# Editing an antibody against a DUF5666 protein

The starting design is an antibody Fv that sits across several strands and adjoining loops of its target, a DUF5666 domain-containing protein from Hyphomicrobiales. None of these binders has been made or tested, so all structures and binding effects are predictions.

Target sequence: MSNFVQNNCRVLGTHLTGTTNTTVLTATGYTQVIGVRLSNITSSDKTASVGFYSISATDEYKLLFQHIVPANSAVWLPLDAFALNVGDEIRVQASAANSIDVVTSIAEVPGRSG

Starting design: VH: QVQLQESGPGLVKPSETLSLTCTVSGFSVSNSTWHWVRQAPGKGLEWLGVILSNGKTLYNTPFTSRLTISVDTSKNQFSLKLSSVTAADTAVYYCARFLEKEGAHWGQGTLVTVSS VL: EIVLTQSPDFQSVTPKEKVTITCRASQSVDSFLHWYQQKPDQSPKLLIKHATTLVSGIPSRFSGSGSGTDFTLTINSLEAEDAATYYCQQTSSLPWTFGQGTKLEIK

Backbone model:
Amino acid sequence: MSNFVQNNCRVLGTHLTGTTNTTVLTATGYTQVIGVRLSNITSSDKTASVGFYSISATDEYKLLFQHIVPANSAVWLPLDAFALNVGDEIRVQASAANSIDVVTSIAEVPGRSG
Amino acid sequence: QVQLQESGPGLVKPSETLSLTCTVSGFSVSNSTWHWVRQAPGKGLEWLGVILSNGKTLYNTPFTSRLTISVDTSKNQFSLKLSSVTAADTAVYYCARFLEKEGAHWGQGTLVTVSS
Amino acid sequence: EIVLTQSPDFQSVTPKEKVTITCRASQSVDSFLHWYQQKPDQSPKLLIKHATTLVSGIPSRFSGSGSGTDFTLTINSLEAEDAATYYCQQTSSLPWTFGQGTKLEIK
């Protein structure tokens, strides 16, 4: 019998159209990030960086920096018990425009804020 | 590199809505978190609220019923509306962004006086 | 809401002396405490971020220390241009809050 607290698991997709550092997730409540998948949709190797923006620190910390994403392949970054509070972000930057798709897997706690 | 400039009427009548715009240069308004802060004459700084990069707004408790922050991506601007103003709302209003490597960026501030 | 209490509210100081301004938080803010300088008719200018990190372009006579609830801004050899009001700010939790300010005058 479930019923009082449930995590809403969901998956977010982002096409990185440019090379700017791009927010792929903004926490609007308490959020656990399960992981980030970086998929190279081109026929040449690219790199990608994954950052965690802390609104409390007003600063970004790299989780991956200029990591190779091989042609036609994907890289999975697992994030164990990686909790975000309201205003925190996950950001991704690709080395080339229109080269990387980002799939972010999360679990949100409904009705809580942080 | 990022530049912020507040604009709007300097005088607002009591019970009306104070409306300000912050024009952003050197950075896209749609991919960031934007703040409003005010300072009454001779007083300290008061954080009003924030609009997050996904459009969600969070307001300081005294303002939850009166404050609206919004983004206009076509003009690269974000704005503040404060309804039902009184003389207590007279202040210099600042728009701000807090950048991780460049520190804090504040607009120059604009004085809004609430008077008949 | 986290209340930041600065001390002193006002201080008149001779040039080249050491100045210490304190900020006390009503609950822990970890290292998410920042120091600003504000001169008349100007916007605040960030001096120290994350309690201790001197911002690029800020003179080395400024330094910050502390963590948790007790923080200090130090000016080691006061210059005339340092006359201003100084604020601490916490970003540990929303709503963000500022200290009431410390006005520093040079005599």

Numbering is sequential along each chain, and binder residues carry a VH or VL label.

VH T33 and VH S53 hydrogen-bond to target E89, and VH E100 forms a salt bridge with target R91. The light chain gathers around the target's I55 to T58 stretch, with VL F32 and VL W96 supplying aromatic surfaces. Each mutant is compared with the parent sequence, meaning the best design so far.

## VH F98L

VH F98, in CDR-H3, rests its ring against target T58. Should the binder carry leucine here, its predicted affinity will fall.

The mutant cannot be placed reliably on the target, so its contacts are unknown. Leucine is still hydrophobic, but it may fill the space less well than a broad, flat ring. The parent sequence keeps phenylalanine.

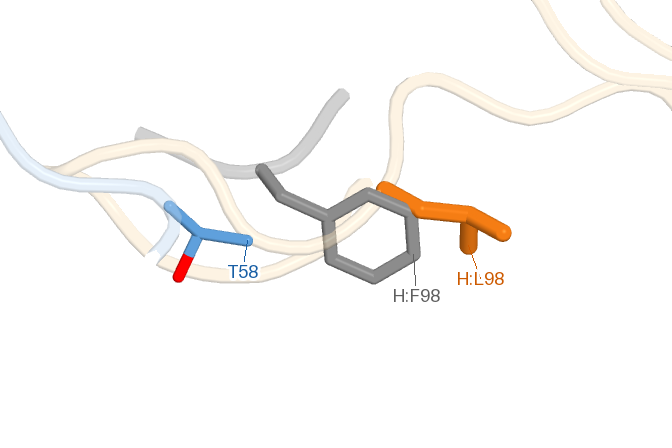
VH F98L beside target T58, with the old side chain in gray, the new one in orange and the target in blue. The close-ups each come from a single predicted structure, whose polar contacts are dashed; only those that persist from model to model count as bonds in the text.

## VH N31T and VL H50V

VH N31, in CDR-H1, grazes target N21, T22 and T23. VL H50, in CDR-L2, lies against target A57 and hydrogen-bonds to its backbone. Consider threonine and valine in their places, a pair that is predicted to worsen binding.

No dependable binding mode emerges. Valine cannot make histidine's hydrogen bond, which may contribute, but either edit could be responsible. Both are dropped.

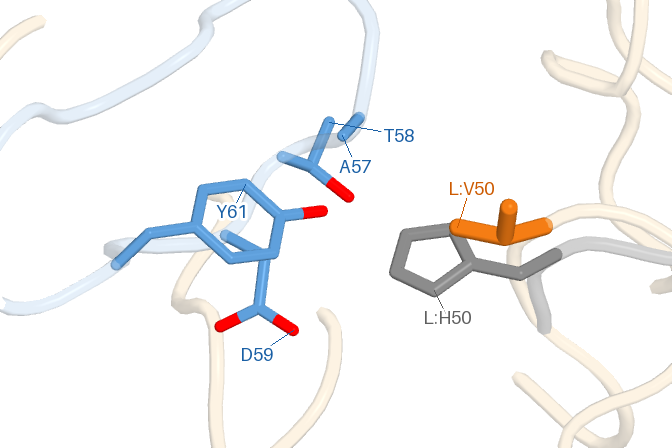
VL H50V with target A57, T58, D59 and Y61.

## VH L52T and VH E100M

VH L52, in CDR-H2, contacts target T26 and G87. VH E100, in CDR-H3, pairs with target R91 but also presses against target Y53, D59 and E60, close to the negative charge of the last. With threonine and methionine substituted, modelled binding goes up.

The antibody shifts. VH T52 meets target T26 and E89, while VH M100 lies against target T58 and makes a backbone hydrogen bond to it. VH S53 trades its hydrogen bonds to target T26 and E89 for a bond to target T23. Removing an acid from acidic surroundings may outweigh the lost salt bridge, and a small polar threonine may suit target E89, though neither edit is tested alone. Both enter the parent sequence.

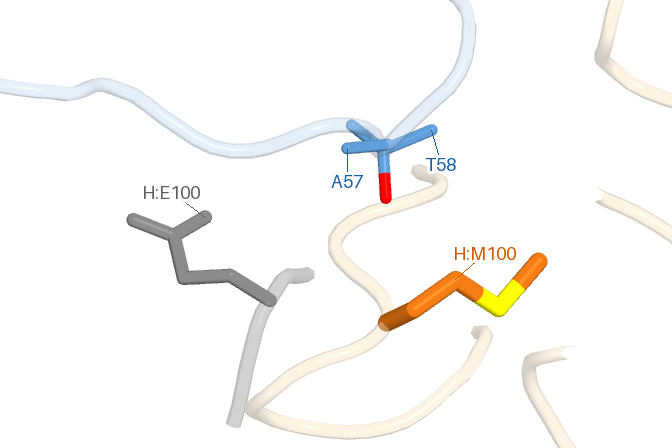
VH E100M near target A57 and T58, with the old binder laid onto the new pose.

## VH N31S and VL T91Q

VH N31 now brushes target T20. VL T91, in CDR-L3, nestles against target S56, with hydrogen bonds involving the backbone of each. Under these edits to serine and glutamine, computed affinity goes down sharply.

The mutant has no trustworthy pose. A longer glutamine might disrupt the close fit at target S56, although the VH edit could share the blame. Neither is kept.

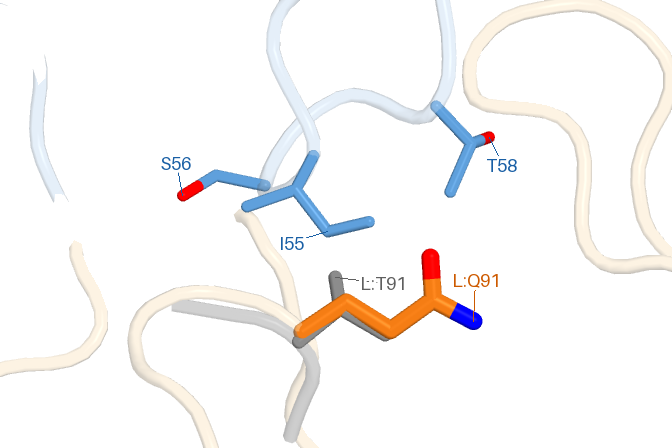
VL T91Q laid onto the earlier design's pose, with target I55, S56 and T58.

## VL S92I

VL S92, also in CDR-L3, hydrogen-bonds to target S56 through its backbone. Should the binder carry isoleucine here, its affinity is expected to hold about steady.

VL I92 makes the same bond. A backbone contact can survive a change of side chain, which probably explains the tolerance. The parent sequence retains serine.

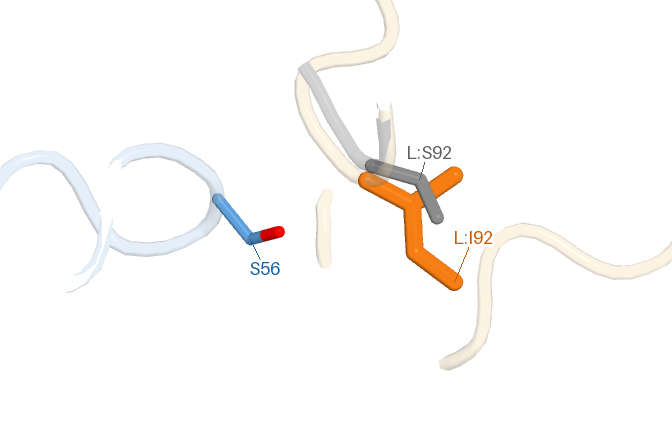
VL S92I beside target S56.

## VH K101E and VL S92L

VH K101, in CDR-H3, lies against target D59 and forms a salt bridge with it, while VL S92 has its backbone bond to target S56. Consider glutamate and leucine at these positions, which together worsen predicted binding.

VH E101 puts a negative charge near target D59. VL L92 keeps its backbone bond, but VL T91 loses its own to target S56. New hydrogen bonds link VH T33 to target R91 and the backbones of VH M100 and target T58. Turning attraction into repulsion is the likeliest cost, though this pair alone cannot establish that. Both edits are set aside.

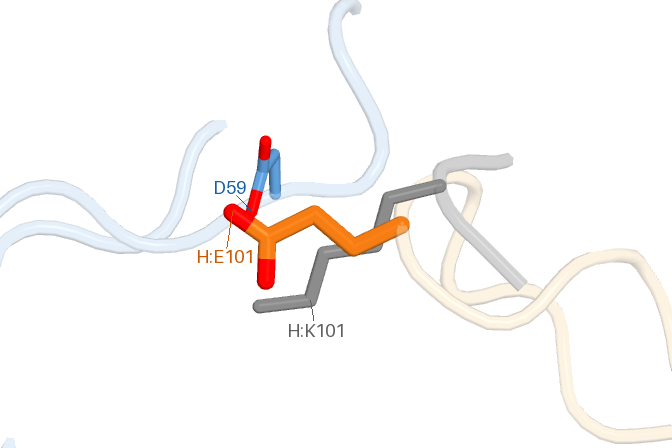
VH K101E beside target D59.

## VH M100W and VL H50L

VH M100 contacts target T58 and bonds to it through the backbone, while VL H50 now only skims target A57. With tryptophan and leucine in their places, modelled binding goes down steeply.

The complex is too uncertain to read contacts from. Tryptophan's rigid rings may not fit where flexible methionine does, but that effect cannot be separated from the loss of histidine. The parent sequence is unchanged.

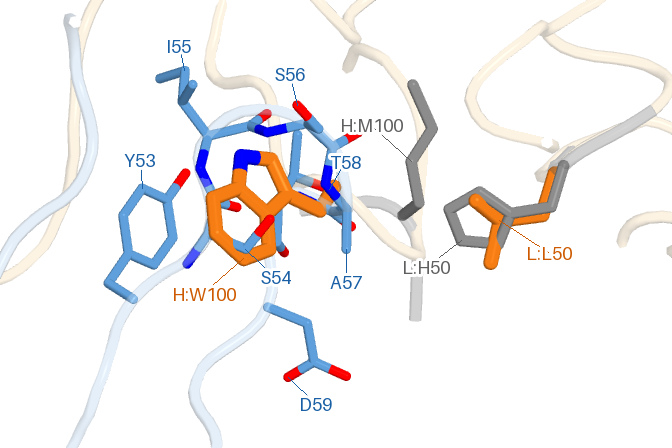
VH M100W and VL H50L laid onto the earlier design's pose, with target residues Y53 through D59.

## VL L94F

VL L94, in CDR-L3, sits on a hydrophobic patch formed by target I55 and V86. Under the edit to phenylalanine, predicted affinity drops a long way.

No convincing placement is found for this mutant. Since phenylalanine is also hydrophobic, size or shape is the likely problem. Leucine stays.

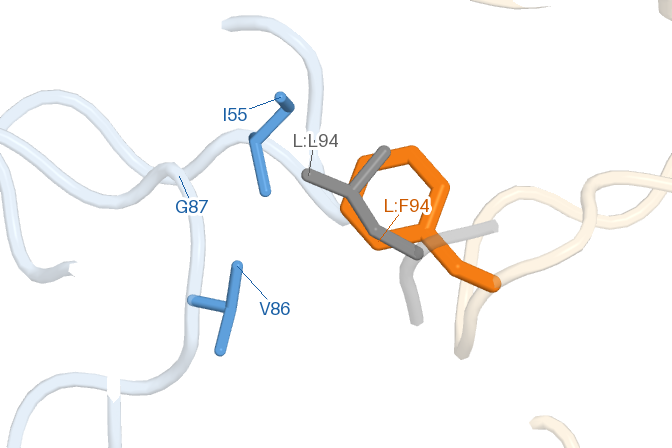
VL L94F with target I55, V86 and G87.

## VH L99I

VH L99, in CDR-H3, makes only glancing contact with target T58. Should the binder carry isoleucine here, its computed affinity will rise.

VH I99 lightly brushes target Y53 and T58, too small a change to explain the gain. Isoleucine branches closer to the backbone and might steady the loop in a useful shape. The edit joins the parent sequence.

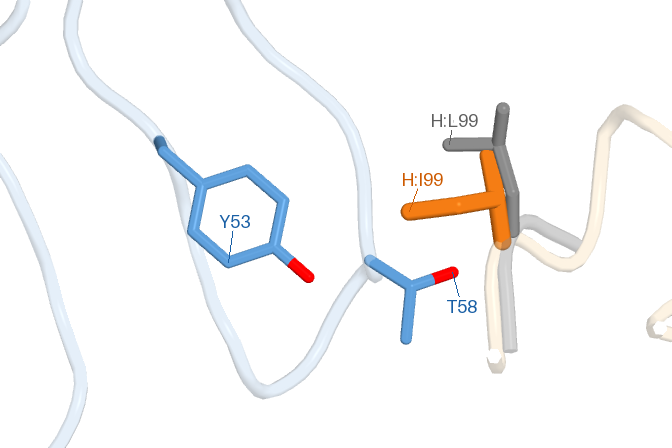
VH L99I with target Y53 and T58.

## VH N31D

VH N31 is just within reach of target T20 and N21. Consider aspartate, similar in shape but negatively charged, which is expected to worsen binding.

VH D31 keeps only a faint contact with target T20, and the contacts offer no clear explanation. One possibility is the cost of bringing a charge to the interface without a partner. The edit is not carried forward.

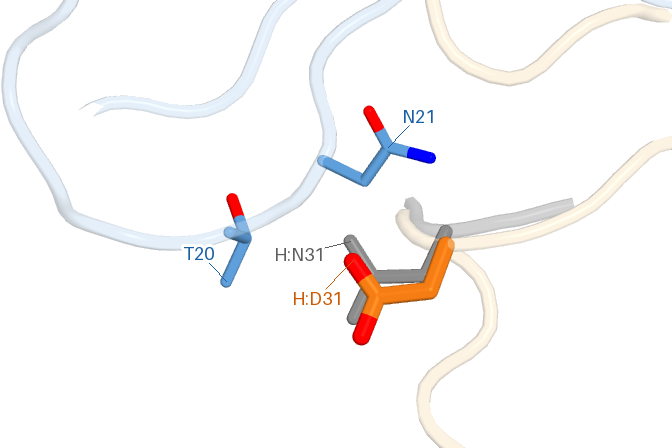
VH N31D with target T20 and N21.

## VH F98W

In the current parent sequence, VH F98 lightly touches target Y53 and T58. With tryptophan here, predicted binding goes down sharply.

The mutant's position on the target is unresolved. Smaller leucine also fares worse, on an earlier parent sequence, so this site seems to favor phenylalanine's particular size, perhaps to support CDR-H3. Phenylalanine remains.

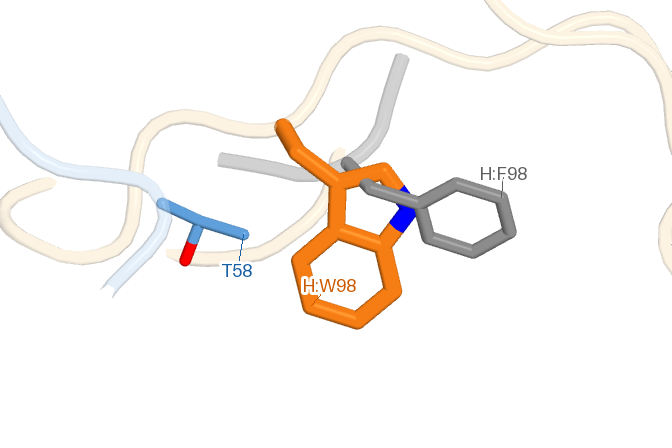
VH F98W beside target T58.

## VL L94D

VL L94 still rests against target I55 and V86. Under the edit to aspartate, modelled affinity falls far below that of the parent sequence.

There is no reliable structure to inspect, but a carboxylate would probably shed water at this nonpolar patch and get little in return. Together with the phenylalanine mutant, this suggests that both shape and hydrophobicity matter. Leucine is retained.

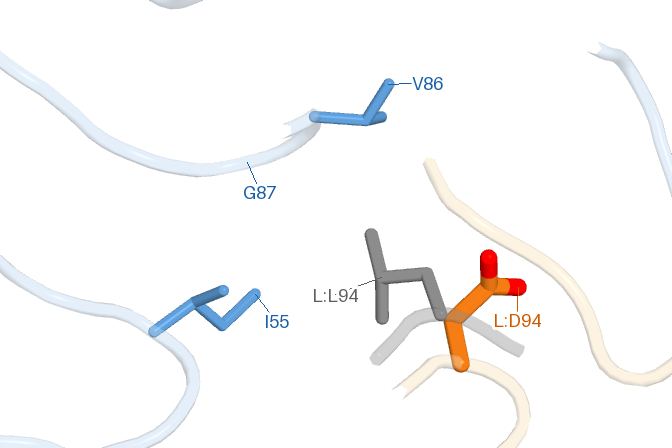
VL L94D with target I55, V86 and G87.

## VL S92L

This time VL S92, with its backbone bond to target S56, becomes leucine with no accompanying edit. Should the binder carry this change, its predicted affinity will stay about level.

VL L92 preserves the bond, while VL T91 loses its backbone bond and close packing with target S56 at little apparent cost. This points to VH K101E as the cause of the earlier pair's decline, although the parent sequence has since gained VH I99. Serine stays.

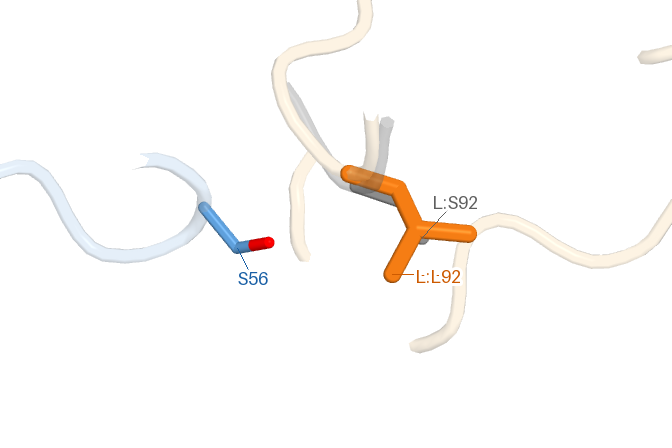
VL S92L beside target S56.

## VL S92Q

The same serine, bonded through its backbone to target S56, now gives way to a longer polar residue. Consider VL S92Q, which leaves computed binding essentially alone.

The backbone bond persists. Isoleucine, leucine and glutamine all behave much like serine, so the side chain probably contributes little. The parent sequence stands.

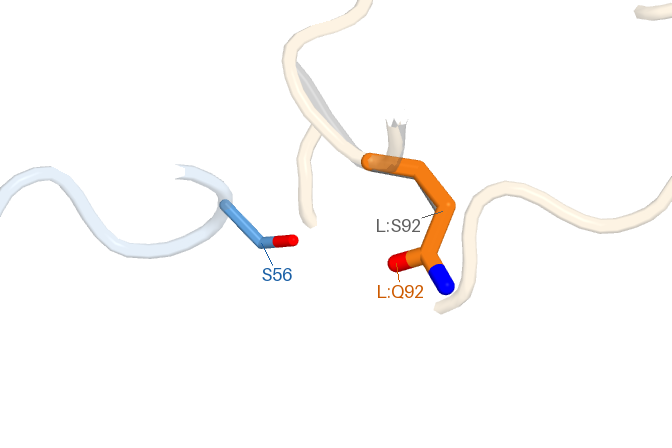
VL S92Q beside target S56.

## VH N31Q

VH N31 grazes target T20 and N21, and glutamine carries the same amide on a chain one carbon longer. With this edit, predicted binding goes up.

VH Q31 settles against target T20. The extra reach seems to turn a marginal contact into a useful one, without the charge that aspartate brings. The parent sequence takes on the edit.

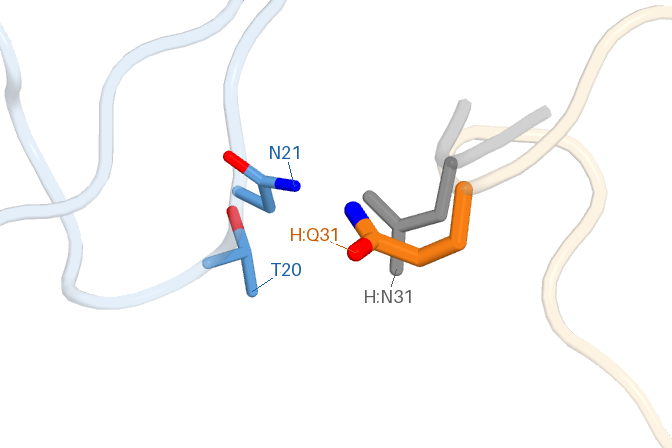
VH N31Q with target T20 and N21.

## VH T33D and VH N54S

VH T33, in CDR-H1, has light contact with target Y53, E89 and R91, and VH N54, in CDR-H2, leans on target T23. Under these edits to aspartate and serine, computed affinity goes down by a large margin.

VH S54 still meets target T23, but VH D33 sits near the like charge of target E89, and VH Q31 loses its packing against target T20. Repulsion is the most plausible cause, though the edits are not tested separately. Neither is kept.

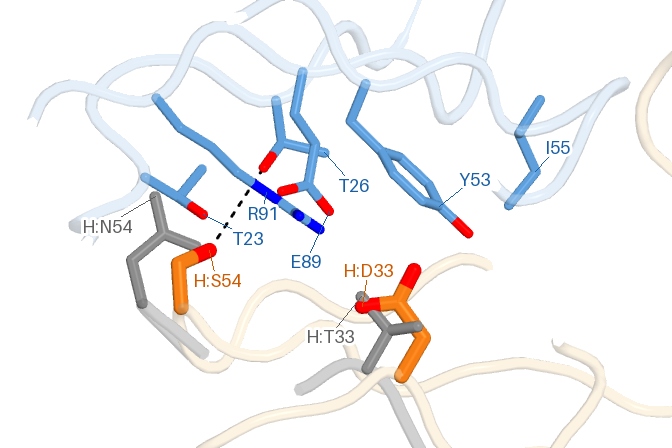
VH T33D and VH N54S with target T23, T26, Y53, I55, E89 and R91.

## VH N31Q, L52T, L99I and E100M together

The best design of the series carries these four VH edits and an unchanged VL. Its predicted binding is far better than the starting design's, and its interface is modelled with moderate confidence.

Final design: VH: QVQLQESGPGLVKPSETLSLTCTVSGFSVSQSTWHWVRQAPGKGLEWLGVITSNGKTLYNTPFTSRLTISVDTSKNQFSLKLSSVTAADTAVYYCARFIMKEGAHWGQGTLVTVSS VL: EIVLTQSPDFQSVTPKEKVTITCRASQSVDSFLHWYQQKPDQSPKLLIKHATTLVSGIPSRFSGSGSGTDFTLTINSLEAEDAATYYCQQTSSLPWTFGQGTKLEIK

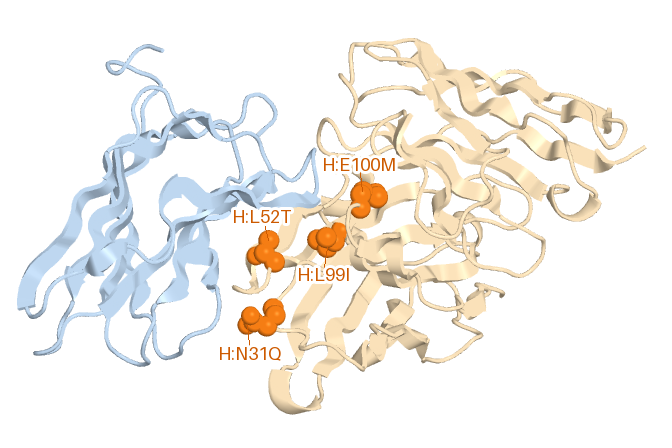
The whole final complex, with the target in pale blue, the binder in pale orange and side chains that differ from the start as orange spheres.

## What this target wants from a binder

Along the target's threonine-rich surface, the predictions favor neutral polar side chains: VH Q31 reaching target T20, and VH S53 and VH N54 at target T23. VH T52, against target T26 and E89, is favored jointly with flexible, uncharged VH M100 at target T58. Elsewhere in CDR-H3, they favor phenylalanine at VH 98, isoleucine at VH 99 and a positive VH K101 facing target D59.

The light chain holds the target's I55 to T58 stretch through aromatic VL F32 and VL W96, compact VL T91 and the backbone of VL 92, where the side chain can vary. Beside target V86, VL 94 does best with a medium-sized aliphatic leucine.

The predictions argue against acids near target D59 or E89, at VH 31, or on the hydrophobic patch of target I55 and V86. They also disfavor extra bulk at VH 98 and VL 94 and, less certainly because the edits are paired, at VH 100 and VL 91.